Notes on a minibinder for a Patescibacteria PAS domain

One strand of this target's beta sheet carries a proline, a residue with no backbone N–H and so an unusual one to find in a strand. The target is a PAS domain-containing protein from the Patescibacteria group, and the binder is a 66-residue helical minibinder. All the structures here, and all the effects on binding, are computed by a structure prediction model; none has been measured in a laboratory.

Target sequence: MAEDTHHEHLIKELTQLLEPVLTGSPQAVYLYLDDTHKACNQKFADLIGYTSPEEWVANENPIDDVDEEDQERTVKAYMNASTNLKASEEKINLVKKDGEKISVEVIFVPLSYRNEIFVLHFIERR

Starting binder sequence: MEEEEEEFIEEEFEIDEELYEKFKELLGETIEILAKNPELLRFYIKAFKPFIVKIIRRLLKEEIER

The strand proline is P110 of the target. Beside it run V109, L111, S112 and Y113, with I107 and F122 nearby, and a target helix from E13 to G24 lines the other side of the site. In the starting model, binder helix 2 (L19 to I33) lies along that target helix and reaches S112, Y113 and R114. Binder helix 3 (L40 to A47) covers the strands: F43 packs against target A87 and S88, Y44 meets V109 and P110, and K46 forms a salt bridge with target E89. This design is the first baseline.

The first mutant carries Y44F, on binder helix 3. Y44 packs on target V109 and its side chain hydrogen-bonds to the backbone of P110. The mutant is expected to be a much weaker binder, so the baseline stays. The model no longer places this part of the binder with confidence, so no new contacts can be read. The mutation removes only a hydroxyl, and the loss of its hydrogen bond is the likely reason.

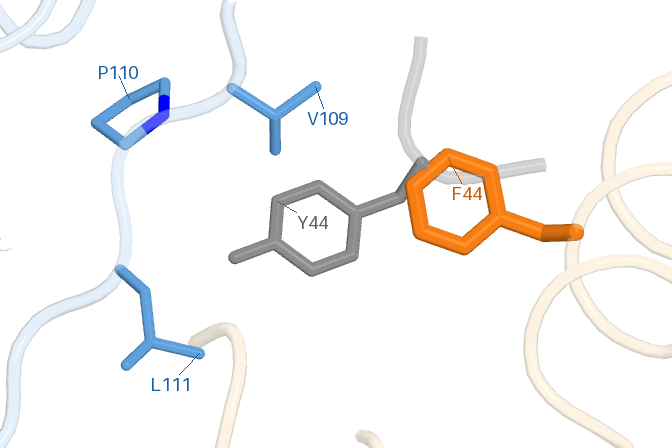
Y44F laid onto the earlier design's pose, near target V109, P110 and L111; the old side chain is gray, the new one orange and the target blue. The close-ups each come from a single predicted structure, whose polar contacts are dashed; the description keeps to bonds found in a majority of the models.

The next mutant has F51E, on binder helix 4, where F51 makes no steady contact with the target. It is expected to be a stronger binder and becomes the new baseline. E51 makes no steady contact either, though elsewhere binder L27 now packs on target L111 and F43 on I107. Perhaps a charged residue simply suits a position that buries nothing against the target; the contacts do not settle it.

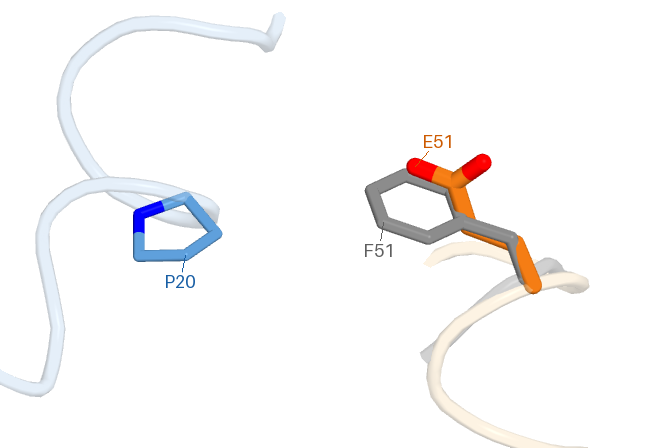
F51E on binder helix 4, with target P20 drawn.

Three mutations come together in the next mutant: N37Q, Y44L and F48Y. N37 only grazes target L85, Y44 has the contacts described above, and F48 sits among target V21, L120 and F122. The modelled interaction gets much weaker, and the baseline is kept. None of the three new residues has a reliable pose. Leucine, like phenylalanine, cannot supply tyrosine's hydroxyl, which may matter here, but the mutant does not separate the three changes.

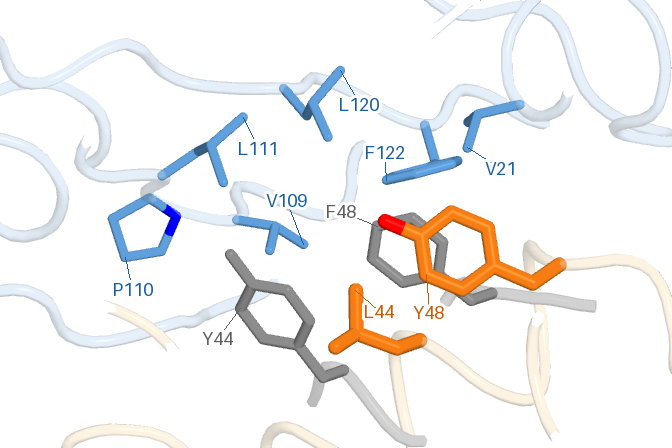
F48Y and Y44L, with target V21, V109, P110, L111, L120 and F122.

K22R, L26I and I33R follow, all on binder helix 2. K22 packs on target L17 and P20; L26 on L14, L17, L18 and L111; I33 on L85. This mutant is expected to be a stronger binder, and it replaces the baseline. R22 keeps its packing and adds hydrogen bonds to the backbone of target Q16 and L17, while I26 and R33 touch the same residues as before. Elsewhere, F23 trades P20 for L18, L27 loses L111, and E25 now lies near the like-charged E13 of the target. Arginine's extra hydrogen-bonding capacity is a plausible contributor, though the three mutations were not tested apart.

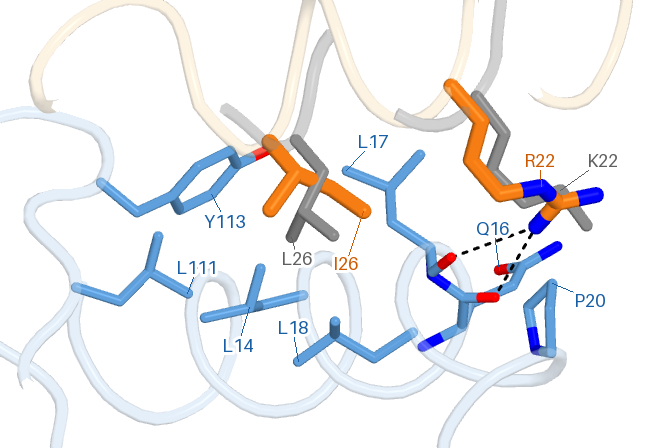
L26I and K22R, with target L14, Q16, L17, L18, P20, L111 and Y113.

On this new baseline, a mutant combines E10A, F43Y and Y44F. E10 has no steady target contact, F43 packs on target A87, S88 and E89, and Y44 still holds V109 and the backbone of P110. The prediction is a much weaker binder, and the baseline does not change. The three new side chains cannot be placed with confidence. Y44F again removes the hydroxyl that reached P110, a likely part of the problem.

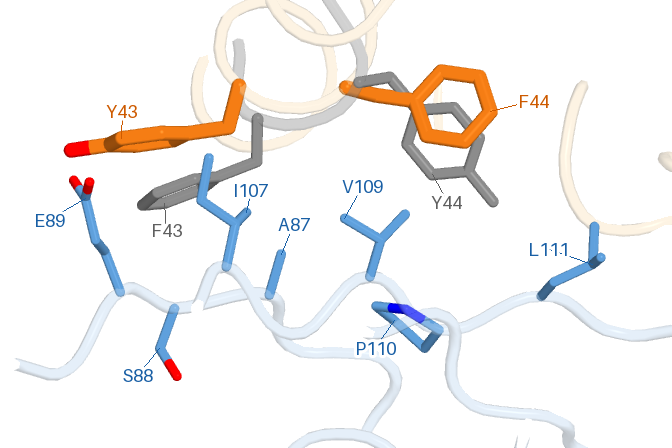
F43Y and Y44F laid onto the earlier design's pose, with target A87, S88, E89, I107, V109, P110 and L111.

A related mutant pairs F43Y and Y44F with I9V, at a helix 1 position that has no steady target contact. It too is expected to be a much weaker binder, and it is set aside. This time the pose can be read. Y43 packs on target A87, S88 and I107, and F44 packs on V109 and L111 but has no hydrogen bond to P110. Binder L40 gains A87, and R22 loses its bond to the backbone of L17. Extra greasy contact at position 44 apparently does not make up for the missing polar one.

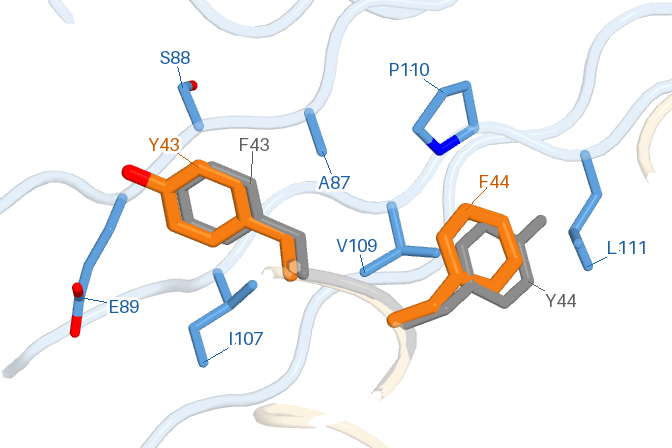
F43Y and Y44F, with target A87, S88, E89, I107, V109, P110 and L111.

K49R is a single mutation in the loop after binder helix 3, where K49 only brushes target P20 and G24. The modelled interaction is essentially unchanged, and the baseline stays. R49 does gain a hydrogen bond to the backbone of P20. One possibility is that a bond at such a loosely held spot adds little.

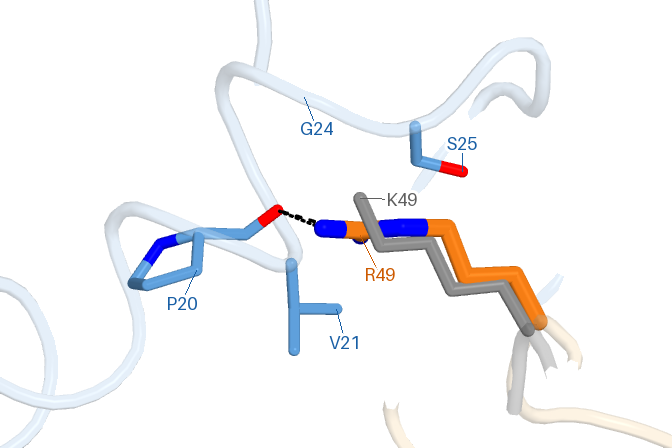
K49R, with target P20, V21, G24 and S25.

L59I lies on binder helix 4, away from the target. This mutant is expected to bind about as well as the baseline, which is retained. I59 also makes no steady contact, and the only change listed is that F23 loses target L18. Two greasy side chains of equal size are being swapped here, so a small effect is unsurprising.

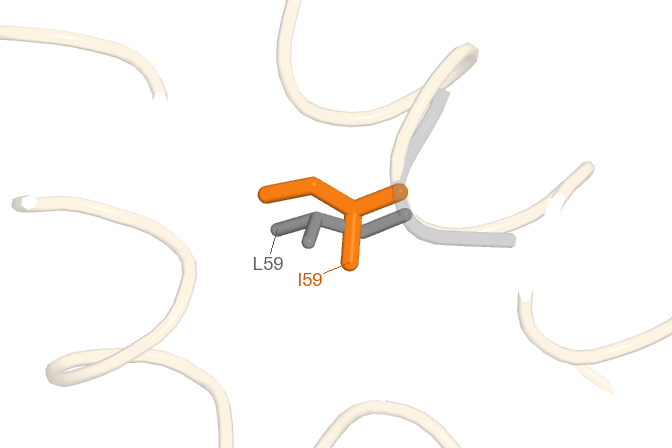
L59I on binder helix 4, where no target residue is close enough to be drawn.

Next come I15V, F43Y and I52K. I15 and I52 have no steady target contact, and F43 packs on A87, S88 and E89. The mutant is expected to be a weaker binder, and the baseline holds. Yet Y43 keeps its contacts and adds target I107, K52 packs on P20 and V21 and hydrogen-bonds to the backbone of P20, and K49 reaches Q27. Against that, F23 loses L18 and F48 loses L120. The contacts do not clearly explain the result.

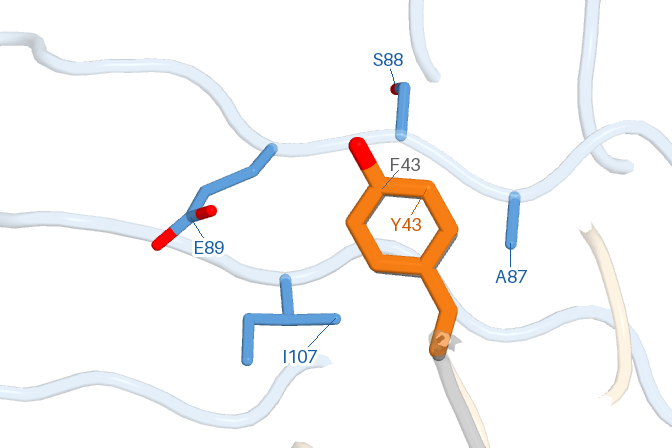
F43Y, with target A87, S88, E89 and I107.

Another combination joins F43Y, Y44F and I52K. The old residues are as before: F43 against A87, S88 and E89, Y44 on V109 and P110, and I52 free of the target. The modelled interaction gets much weaker, so the baseline carries on. No confident placement is available for the new side chains. The lost tyrosine hydroxyl at position 44 is again a reasonable suspect, though not an isolated one.

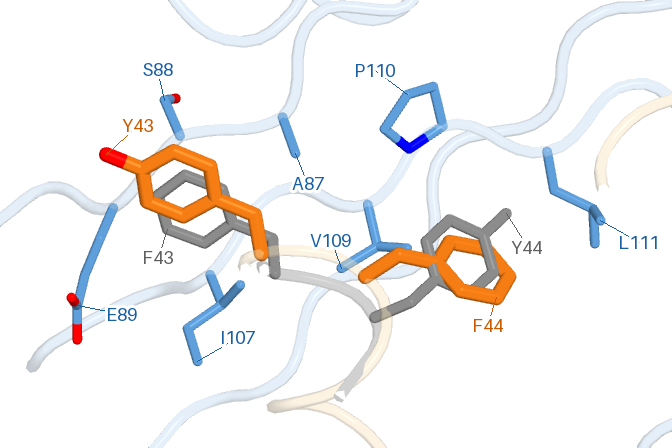
F43Y and Y44F laid onto the earlier design's pose, with target A87, S88, E89, I107, V109, P110 and L111.

F43Y is now tried alone. The mutant is expected to be neither a stronger nor a weaker binder, and the baseline remains. Y43 still packs on target A87 and S88 but loses E89. Tyrosine keeps the aromatic ring, which probably preserves most of what phenylalanine does here.

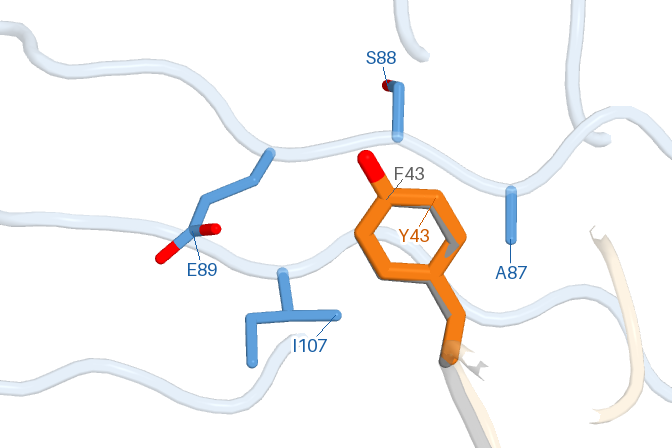
F43Y, with target A87, S88, E89 and I107.

Y44F is also tried alone, on the current baseline. Y44 still packs on V109 and hydrogen-bonds to the backbone of P110. The mutant is expected to be a much weaker binder and is not carried forward. Its pose is not confident. As only the hydroxyl differs, its hydrogen bond is the simplest explanation.

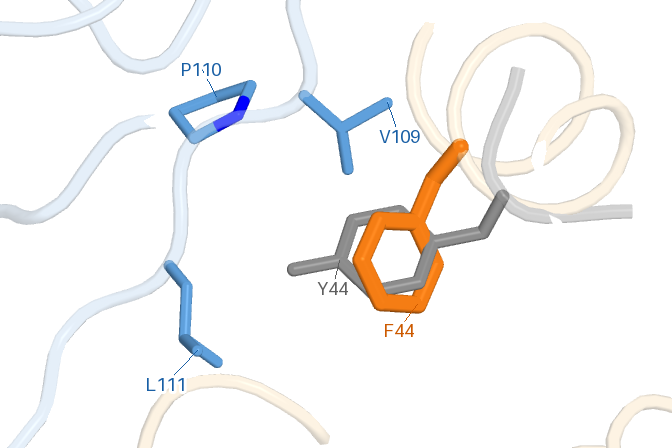
Y44F laid onto the earlier design's pose, with target V109, P110 and L111.

E25R reverses a charge on binder helix 2. E25 packs on target L17 and forms a salt bridge with R114, but it also lies near the negative E13. The modelled interaction stays about as strong, and the baseline stands. R25 makes only slight contact with L17 and Y113. Losing both an attraction and a repulsion may roughly cancel out.

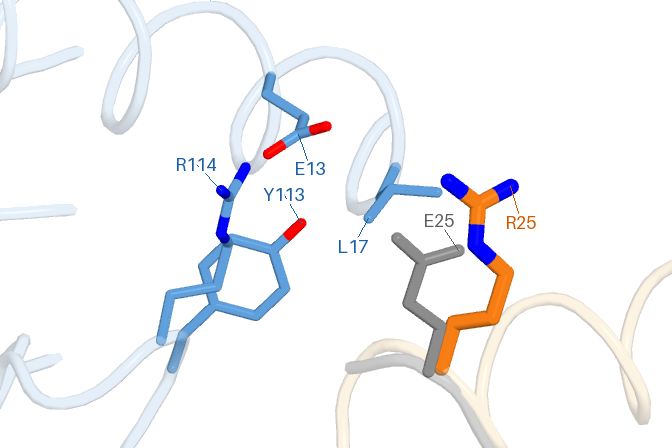
E25R, with target E13, L17, Y113 and R114.

Y44W puts a larger aromatic residue in place of Y44, which touches V109 and P110. This mutant is expected to be a much weaker binder, and the baseline is unchanged. W44 packs on V109 and L111, but the hydrogen bond to the backbone of P110 is gone. Aromatic bulk alone seems not to be enough.

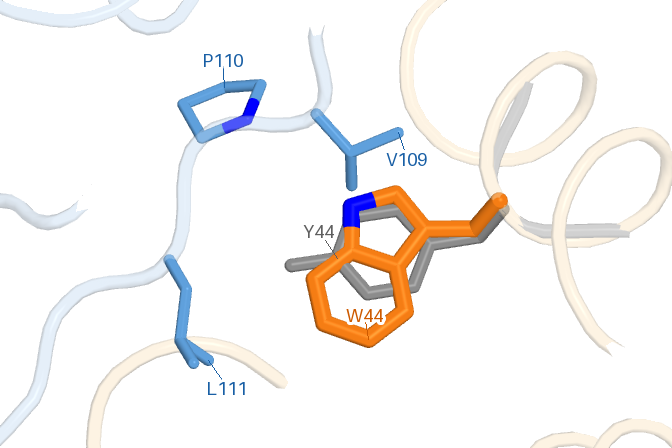
Y44W, with target V109, P110 and L111.

R22K, R33E and L59A are combined next. R22 packs on L17 and P20 and hydrogen-bonds to the backbone of Q16 and L17; R33 packs on L85; L59 has no steady target contact. The mutant is expected to be a much weaker binder, and the baseline survives. K22 keeps only L17, E33 still packs on L85, and A59 touches nothing. K49 gains a hydrogen bond to the backbone of P20, but F23 loses L18, and E29 loses its packing on S112 and its bond to the backbone of Y113. The lost R22 bonds may contribute, but the blame cannot be divided.

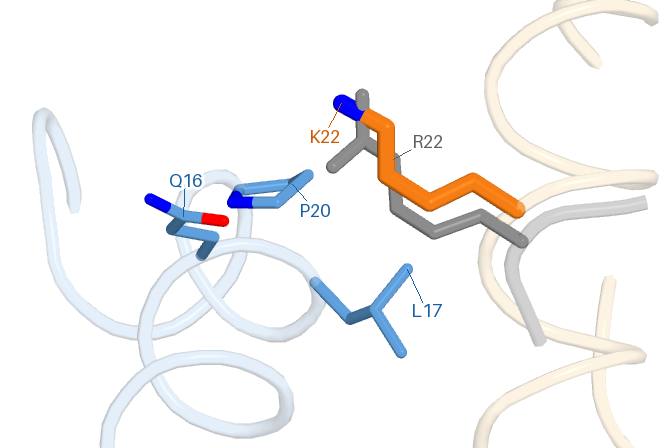
R22K, with target Q16, L17 and P20.

F43Y returns with I45L and K49G. F43 packs on A87, S88 and E89, I45 has no steady target contact, and K49 barely meets P20 and G24. The predicted binding is much the same, and the baseline is kept. Y43 holds all three of F43's contacts, while L45 and G49 make none that last. Little was lost at position 49, which fits the flat result.

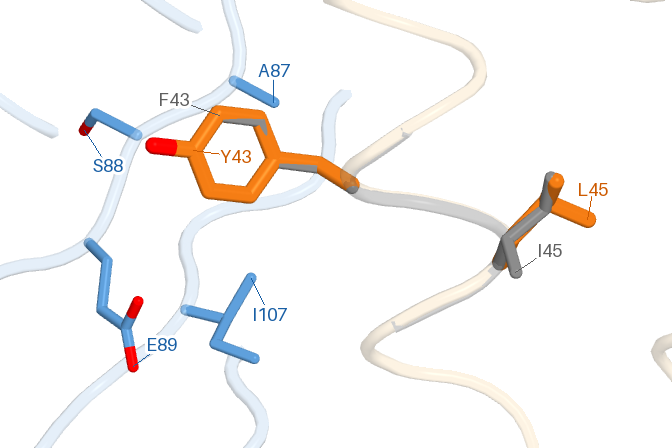
F43Y and I45L, with target A87, S88, E89 and I107.

G28S adds a small polar side chain on binder helix 2, where G28 has no steady target contact. The mutant is expected to match the baseline, which is not replaced. S28 makes no steady contact either, so there is little at the interface to change.

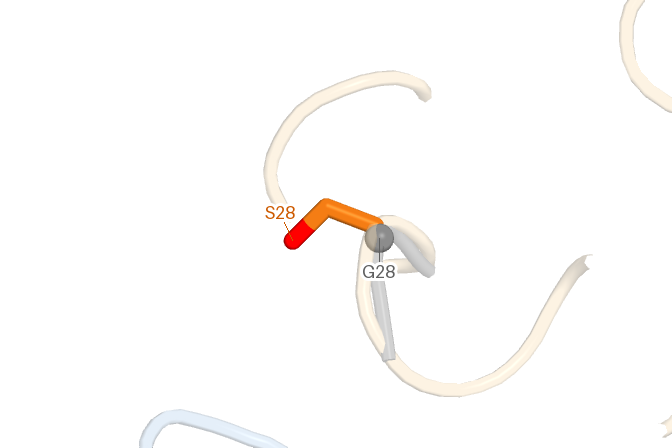
G28S on binder helix 2, where no target residue is close enough to be drawn.

That was the last mutant. The best design overall is the baseline carrying F51E, K22R, L26I and I33R, and it is expected to be a much stronger binder than the starting design.

Final binder sequence: MEEEEEEFIEEEFEIDEELYERFKEILGETIERLAKNPELLRFYIKAFKPEIVKIIRRLLKEEIER

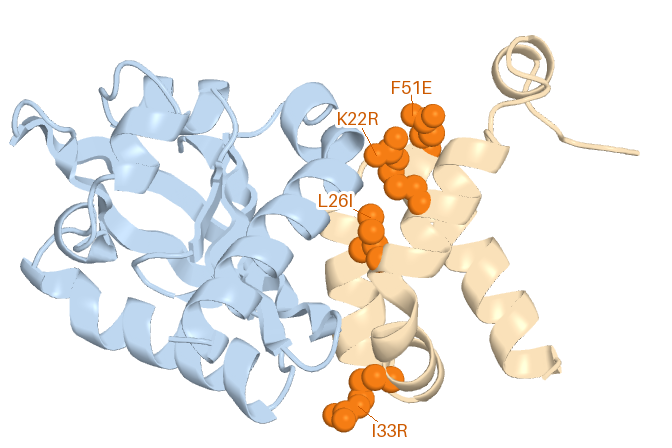
The whole final complex, target pale blue and binder pale orange, with the side chains that differ from the start as orange spheres.

What does this target want from a binder? The predictions speak most clearly at position 44, facing V109 and P110. They favor tyrosine, which offers both an aromatic ring and a hydroxyl. Phenylalanine fails alone and in company, tryptophan fails alone, and leucine fails in a combination. Position 43, over A87 and S88, wants an aromatic residue, and either phenylalanine or tyrosine will do. Along the target helix, arginine at 22 looks better than lysine, for its reach to the backbone of Q16 and L17, but it was only ever changed together with other residues. A greasy side chain at 26 suits L14, L17, L18 and L111, and leucine and isoleucine make the same contacts there. Position 25 tolerates either charge.

Other contacts in the final model were never mutated: E29 with S112, Y113 and R114, T30 with the backbone of S112, and K46 with E89. Keeping them is sensible, but their worth is untested. Off the interface, glutamate is favored over phenylalanine at 51, while position 49 accepts lysine or arginine, and glycine in a combination. The thing to avoid is trading the tyrosine hydroxyl at P110 for more greasy surface, and a new contact at the rim should not be taken as a gain in itself.